The target is the bacterial two-component response regulator RegA: MRIALIDDDEVFRETLARSLRRRNHEVIAADGEHSVEDCRAFHPDAILLDLKMPGHTGLSLIPRLKEAVPSAKIVMLTGYGSIATAMEAVKLGCADYLLKPADSDQIEAALEGRPKSTEVDVPTLDRVEWEHLQRILADCGNNISQAARLLGIDRRSLQRKLAKYPPAR

The starting design is an 84-residue helical minibinder: SEDSWTPDDFYRWAYKLDDVLDEVRNAPESEKKRIFRKATRVQQKVFKILVRLALKYPVKELQRPLEIFFRQFAQVLELYAELQ

The predicted pose of the binder on its target:
Amino acid sequence: MRIALIDDDEVFRETLARSLRRRNHEVIAADGEHSVEDCRAFHPDAILLDLKMPGHTGLSLIPRLKEAVPSAKIVMLTGYGSIATAMEAVKLGCADYLLKPADSDQIEAALEGRPKSTEVDVPTLDRVEWEHLQRILADCGNNISQAARLLGIDRRSLQRKLAKYPPAR
Amino acid sequence: SEDSWTPDDFYRWAYKLDDVLDEVRNAPESEKKRIFRKATRVQQKVFKILVRLALKYPVKELQRPLEIFFRQFAQVLELYAELQ
């Protein structure tokens, strides 16, 4: 596919570009200054937009990129873990968003619009709860009041849960 | 669907992330980078759930999820720096 990378980190940008080209993607790399014009000329299928750009925000580029290449999927990549910024990117029409650090497989999957997750066994909610209770209790030296505070439940609720566990599965 | 996610979904995946982070810490040095990549993939799920919850619920109802997320994010960043 045709991919545009917009990131002011030259080392990251070029390393990722080489990885994606090795995977048979056609890739351009831009540093934000001329990125909208470069994308208009290149007409990418997908755009990776890093929000870590001093002097301006990648958020301001999203409306301009959508106008320049309406058909392009925009994926945001951020290193700051800002929930508010991710919410705004969704409202501005980003197709997906990722938190740094992210590996090349995760980035490629997001750009292609494929779910690319490691198959991970998700334990039952009861099993997750029991394991978490035990970890928190151990960390607290079995102090029930402190463990309840860390778990965000009242002490009586924690005591009731402890009387019921462990779950069979 | 992402629109059906609840705080229980956040806690389920956050607990999984804690398990994988512990796995990184306890792993042989030769395995740490591979397992750390698994941790970053689980963190992506945790982050996506939290963002979707934040679009639906007031921040004050998400204080515990936010505290967990930032603690875990700090741990991921520390491990990332150590493994470079």
């Amino acid at each position: 596919m045709r991919i545009a990378l917009i990131d002011d980190d030259e080392v990251f940008r070029e390393t990722l570009a080489r990885s994606l080209r090795r995977r048979n993607h056609e890739v351009i790399a831009a540093d934000g200054e001329h990125s909208v014009e470069d994308c208009r000329a290149f007409h990418p299928d997908a755009i990776l937009l890093d929000l870590k750009m001093p002097g301006h925000t990648g958020l301001s580029l999203i409306p301009r990129l959508k106008e320049a290449v309406p058909s392009a999927k925009i994926v945001m990549l951020t290193g700051y873990g800002s929930i508010a910024t991710a919410m705004e990117a969704v409202k501005l029409g980003c197709a997906d968003y990722l938190l740094k650090p992210a590996d090349s497989d995760q980035i490629e999957a997001a750009l292609e619009g494929r779910p690319k997750s490691t198959e991970v066994d998700v334990p039952t909610l009861d099993r997750v709860e029991w394991e978490h209770l035990q970890r928190i209790l151990a960390d607290c030296g079995n102090n029930i009041s402190q463990a309840a505070r860390l778990l965000g439940i009242d002490r009586r609720s924690l005591q009731r849960k402890l009387a019921k566990y462990p779950p069979a599965r | 669907s992402e629109d059906s996610w609840t705080p229980d979904d956040f806690y389920r995946w956050a607990y999984k992330l804690d398990d994988v982070l512990d796995e990184v810490r306890n792993a042989p040095e030769s395995e740490k980078k591979r397992i750390f990549r698994k941790a970053t993939r689980v963190q992506q799920k945790v982050f996506k759930i939290l963002v979707r919850l934040a679009l639906k619920y007031p921040v004050k109802e998400l204080q515990r999820p936010l505290e967990i997320f930032f603690r875990q994010f700090a741990q991921v960043l520390e491990l990332y720096a150590e493994l470079q």

The site combines a largely nonpolar patch (target I83, A86, M87, V90, Y97 and L99), neighbouring acidic residues, and a stretch around target V120 to V128. Binder helices 2 and 3 cover the patch, while helix 1 meets that stretch. All structures and changes in binding described here come from computational modelling, not measurement. Each trial alters the template, the best design so far.

Trial 1 combines D18Y, Q43D and R64I. Binder Q43, in helix 2, rests against target L99, while D18 and R64 have no steady partner. The variant scores far below the template, and no reliable pose emerges. A carboxylate beside leucine may be costly, but the three effects cannot be separated.

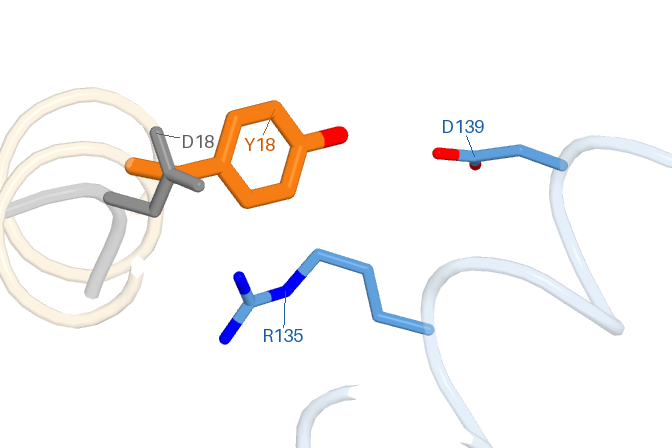
D18Y, superposed on the template pose, with the old side chain in gray, the new in orange, and target R135 and D139 in blue. Here and below, any dashes link polar atoms that lie close in one sampled model; the description keeps to bonds found in a majority of the models.

Trial 2 makes the replacement Y15N in helix 1, where the tyrosine lies against target V128. Predicted binding is essentially unchanged. The pose shifts and asparagine finds no lasting contact, suggesting that the ring contributes little here.

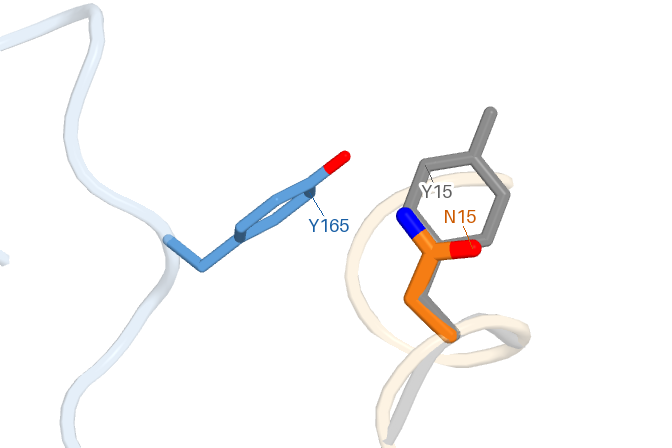
Y15N near target Y165, with the template superposed on the new pose.

Trial 3 introduces K48W in helix 2. The lysine forms a salt bridge with target D96 and meets Y97 through packing and a backbone hydrogen bond. The variant scores level with the template. Tryptophan lies against target V90, D96, Y97 and K116, so broader packing may offset the lost polar interactions.

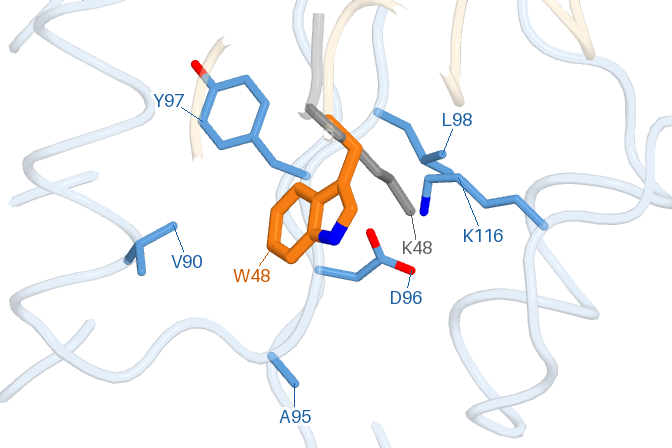
K48W among target V90, D96, Y97 and K116.

Trial 4 joins K16E, L55R and V76L. Binder K16 touches target V120, L55 meets M87 and V90, and V76 meets P101. The predicted effect is strongly negative, with no dependable pose. Arginine on a nonpolar surface is a plausible cause, though it is not tested alone.

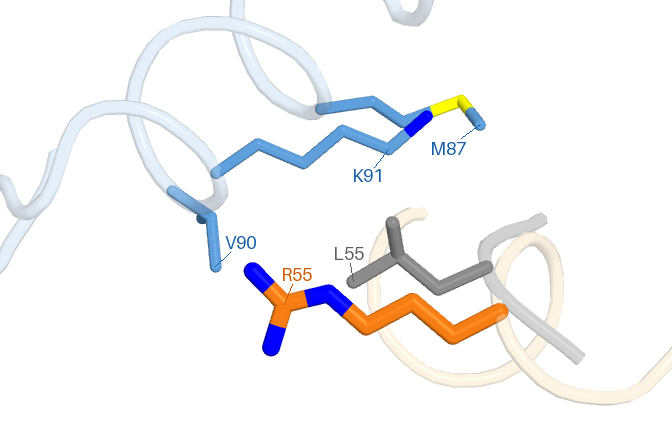
L55R, superposed on the template pose, beside target M87, V90 and K91.

Trial 5, Y15E, again removes the ring that touches target V128. The predicted effect is neutral. Like asparagine, glutamate has no steady partner in a shifted pose, which supports a minor role for this tyrosine in the starting design.

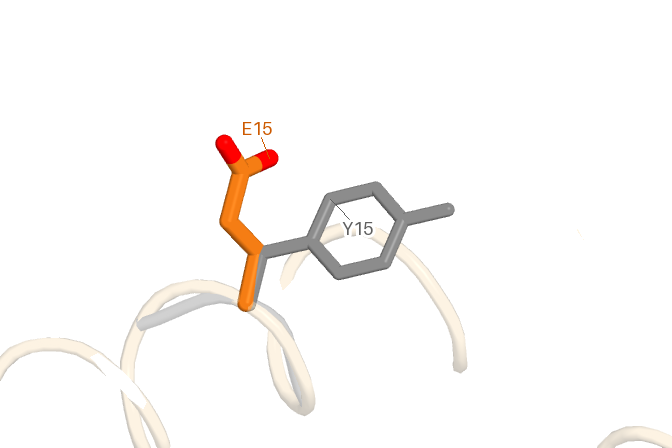
Y15E, with the template superposed on the new pose and no target residue near enough to show.

Trial 6 makes F73M in helix 3, where phenylalanine sits against target Y80, G81 and L99. The variant is expected to bind about as well as the template. Methionine still reaches Y80 and L99, and its flexible nonpolar chain appears an adequate substitute.

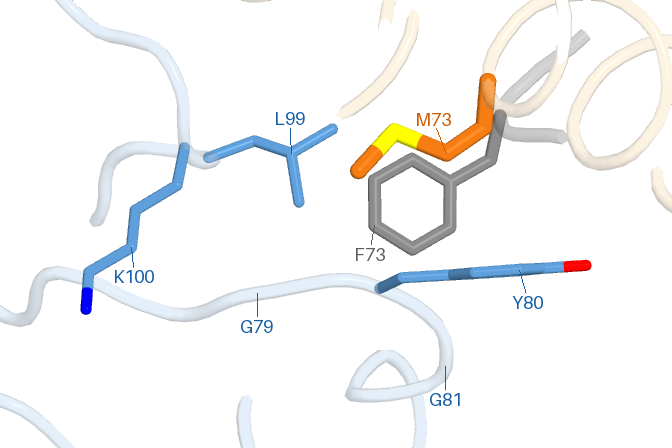
F73M beside target Y80, G81 and L99.

Trial 7 trims the same phenylalanine, with its contacts to target Y80, G81 and L99, through F73A. Again the variant scores alongside the template. Alanine touches only Y80, while binder R12 picks up target L125. Nonpolar bulk at position 73 seems dispensable.

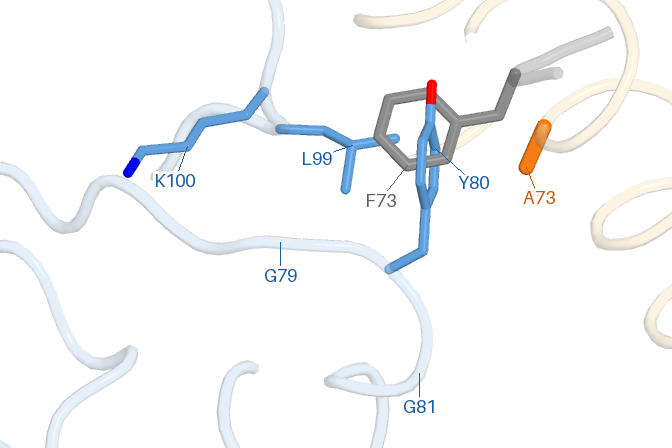
F73A facing the target segments G79 to G81 and L99 to K100.

In trial 8, F69K replaces a helix 3 ring that leans on target I83 and L99. The variant is expected to be a weaker binder. The pose moves and lysine makes no stable contact, probably because its charged tip suits these aliphatic residues poorly.

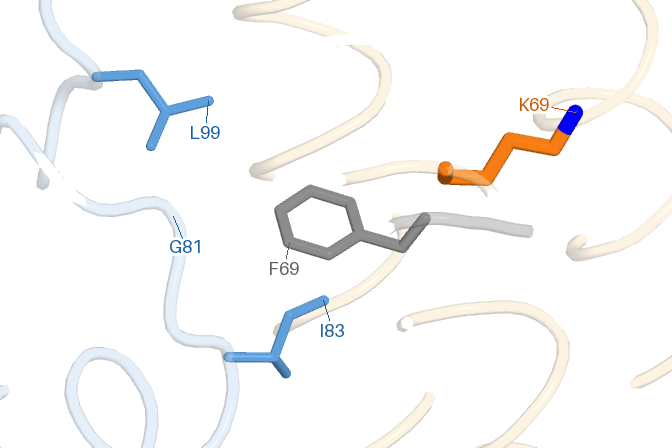
F69K near target G81, I83 and L99.

Trial 9 introduces L55N in helix 2, where leucine covers target M87 and V90. This variant scores far below the template and has no convincing pose. Shorter and polar, asparagine presumably cannot supply the hydrophobic cover that this surface needs.

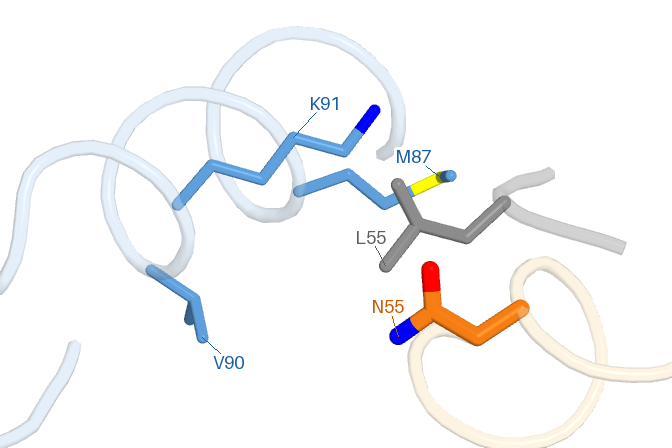
L55N beside target M87, V90 and K91.

Trial 10 makes F47N, also in helix 2. The phenylalanine nestles among target T78, I83, Y97 and L99. The predicted effect is sharply negative, and the binder cannot be placed with confidence. A small amide would likely leave a gap in the middle of the nonpolar patch.

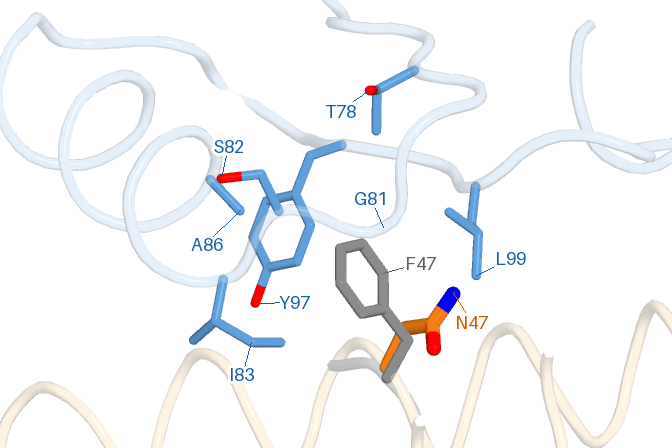
F47N, superposed on the template pose, among target T78, I83, Y97 and L99.

Trial 11 combines F47T, L55I and F73W. Binder F47 occupies that same hollow, L55 covers target M87 and V90, and F73 meets Y80, G81 and L99. A much weaker binder is expected, again without a reliable pose. Losing the ring at 47 could suffice, judging from trial 10, but the other replacements may contribute.

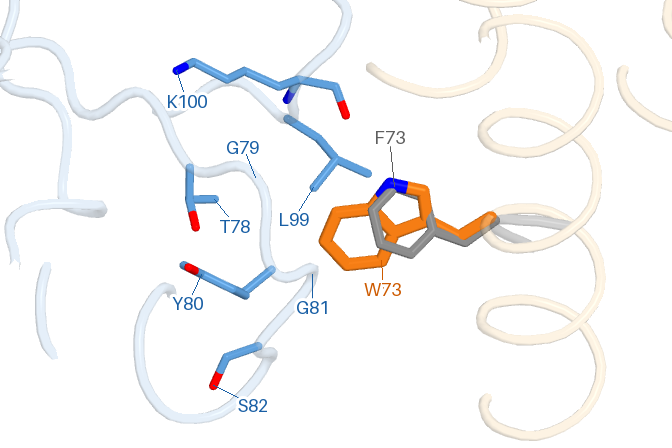
F73W, superposed on the template pose, near target Y80, G81 and L99.

Trial 12 makes F73R, replacing the ring beside target Y80, G81 and L99. The variant scores above the template and takes its place. In a shifted pose, arginine retains the packing on L99 and hydrogen bonds to the backbone of target G79 and K100. Since methionine and alanine make little difference here, the gain probably comes from reaching these polar loop atoms.

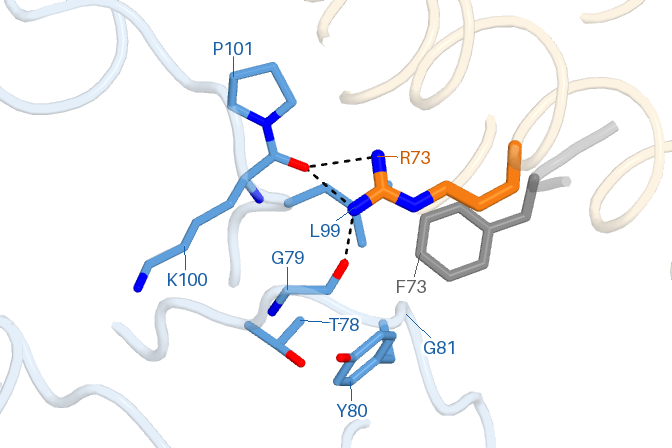
F73R beside target G79, L99 and K100.

Trial 13 adds D18P, L55I and Y80R to the template carrying R73. Binder D18 has no steady partner, L55 now touches target M87, V90 and K91, and binder Y80 rests on target P101. The predicted effect is large and negative. I55 and R80 keep their partners and P18 grazes target R135, but the pose shifts, parting binder F36 from P101 and F47 from A86. Proline may distort helix 1, although no replacement is isolated.

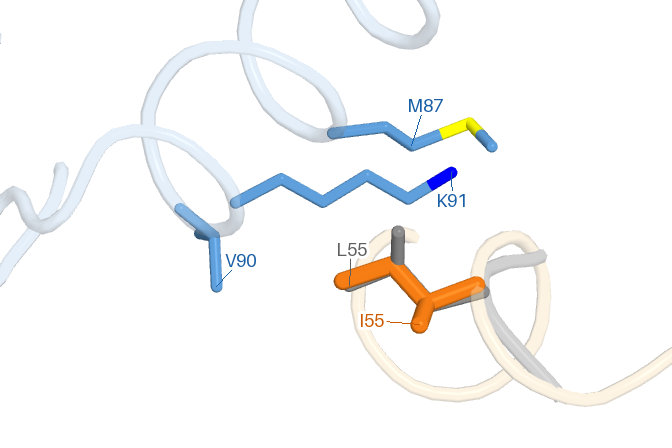
L55I beside target M87, V90 and K91, with the template superposed on the new pose.

Trial 14 combines K16L and N26K in helix 1 with L66I in helix 3. In this template K16 and N26 lack steady partners, and L66 only brushes target I83. The variant is expected to be a stronger binder and becomes the template. The pose adjusts, with L16 against target V128, I66 against I83, and K26 still unpartnered. Binder Y15 also gains target H132, and F70 gains I83 as F69 loses it. Better nonpolar packing is a likely explanation, but the credit belongs to the set.

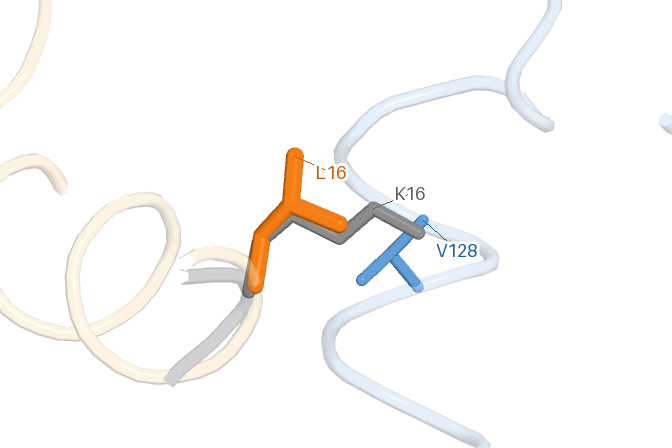
K16L beside target V128, with the previous template superposed on the new pose.

Trial 15 makes F70Y in helix 3, where phenylalanine now touches target I83. The predicted effect is positive, and the replacement is kept. Tyrosine packs against target Y80 and I83 and hydrogen bonds to the I83 backbone. Binder R73 gains a bond to the target Y80 backbone and F69 regains I83, while I66 loses I83 and R41 loses its salt bridge to target D105. The hydroxyl probably adds a polar anchor without sacrificing the ring.

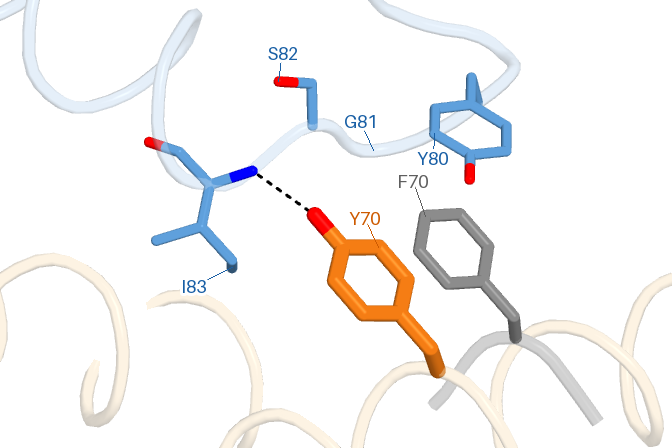
F70Y beside target Y80, G81, S82 and I83.

The best design carries K16L, N26K, L66I, F70Y and F73R, and scores far above the starting design, with a confidently predicted interface.

Its sequence is: SEDSWTPDDFYRWAYLLDDVLDEVRKAPESEKKRIFRKATRVQQKVFKILVRLALKYPVKELQRPIEIFYRQRAQVLELYAELQ

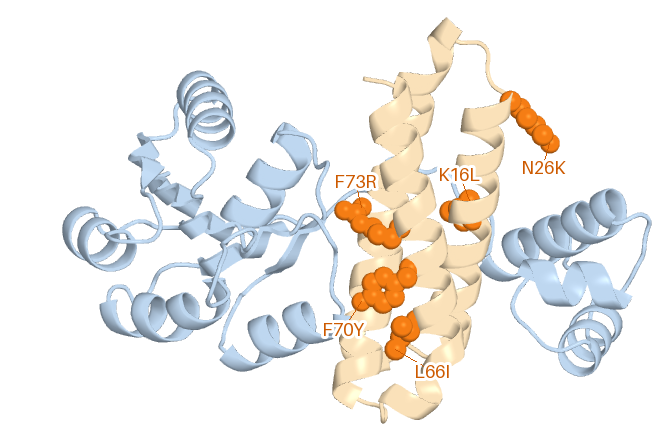
The final complex, with the target pale blue, the binder pale orange, and side chains that differ from the start as orange spheres.

Against RegA, the predictions favor a hydrophobic centre bordered by backbone hydrogen bonds. Binder position 47 suits a large ring among target I83, Y97 and L99, position 55 a leucine over M87 and V90, and position 69 a nonpolar side chain against I83 and L99. Polar or charged replacements at these positions are best avoided, as is, more tentatively, proline within helix 1. At the border, the predictions prefer arginine at 73 and tyrosine at 70, both combining packing with bonds to the target backbone. Leucine at 16 and isoleucine at 66 are supported only together with K26. Positions 15 and 48 tolerate the replacements tried in the starting design, though Y15 makes different contacts in the final one.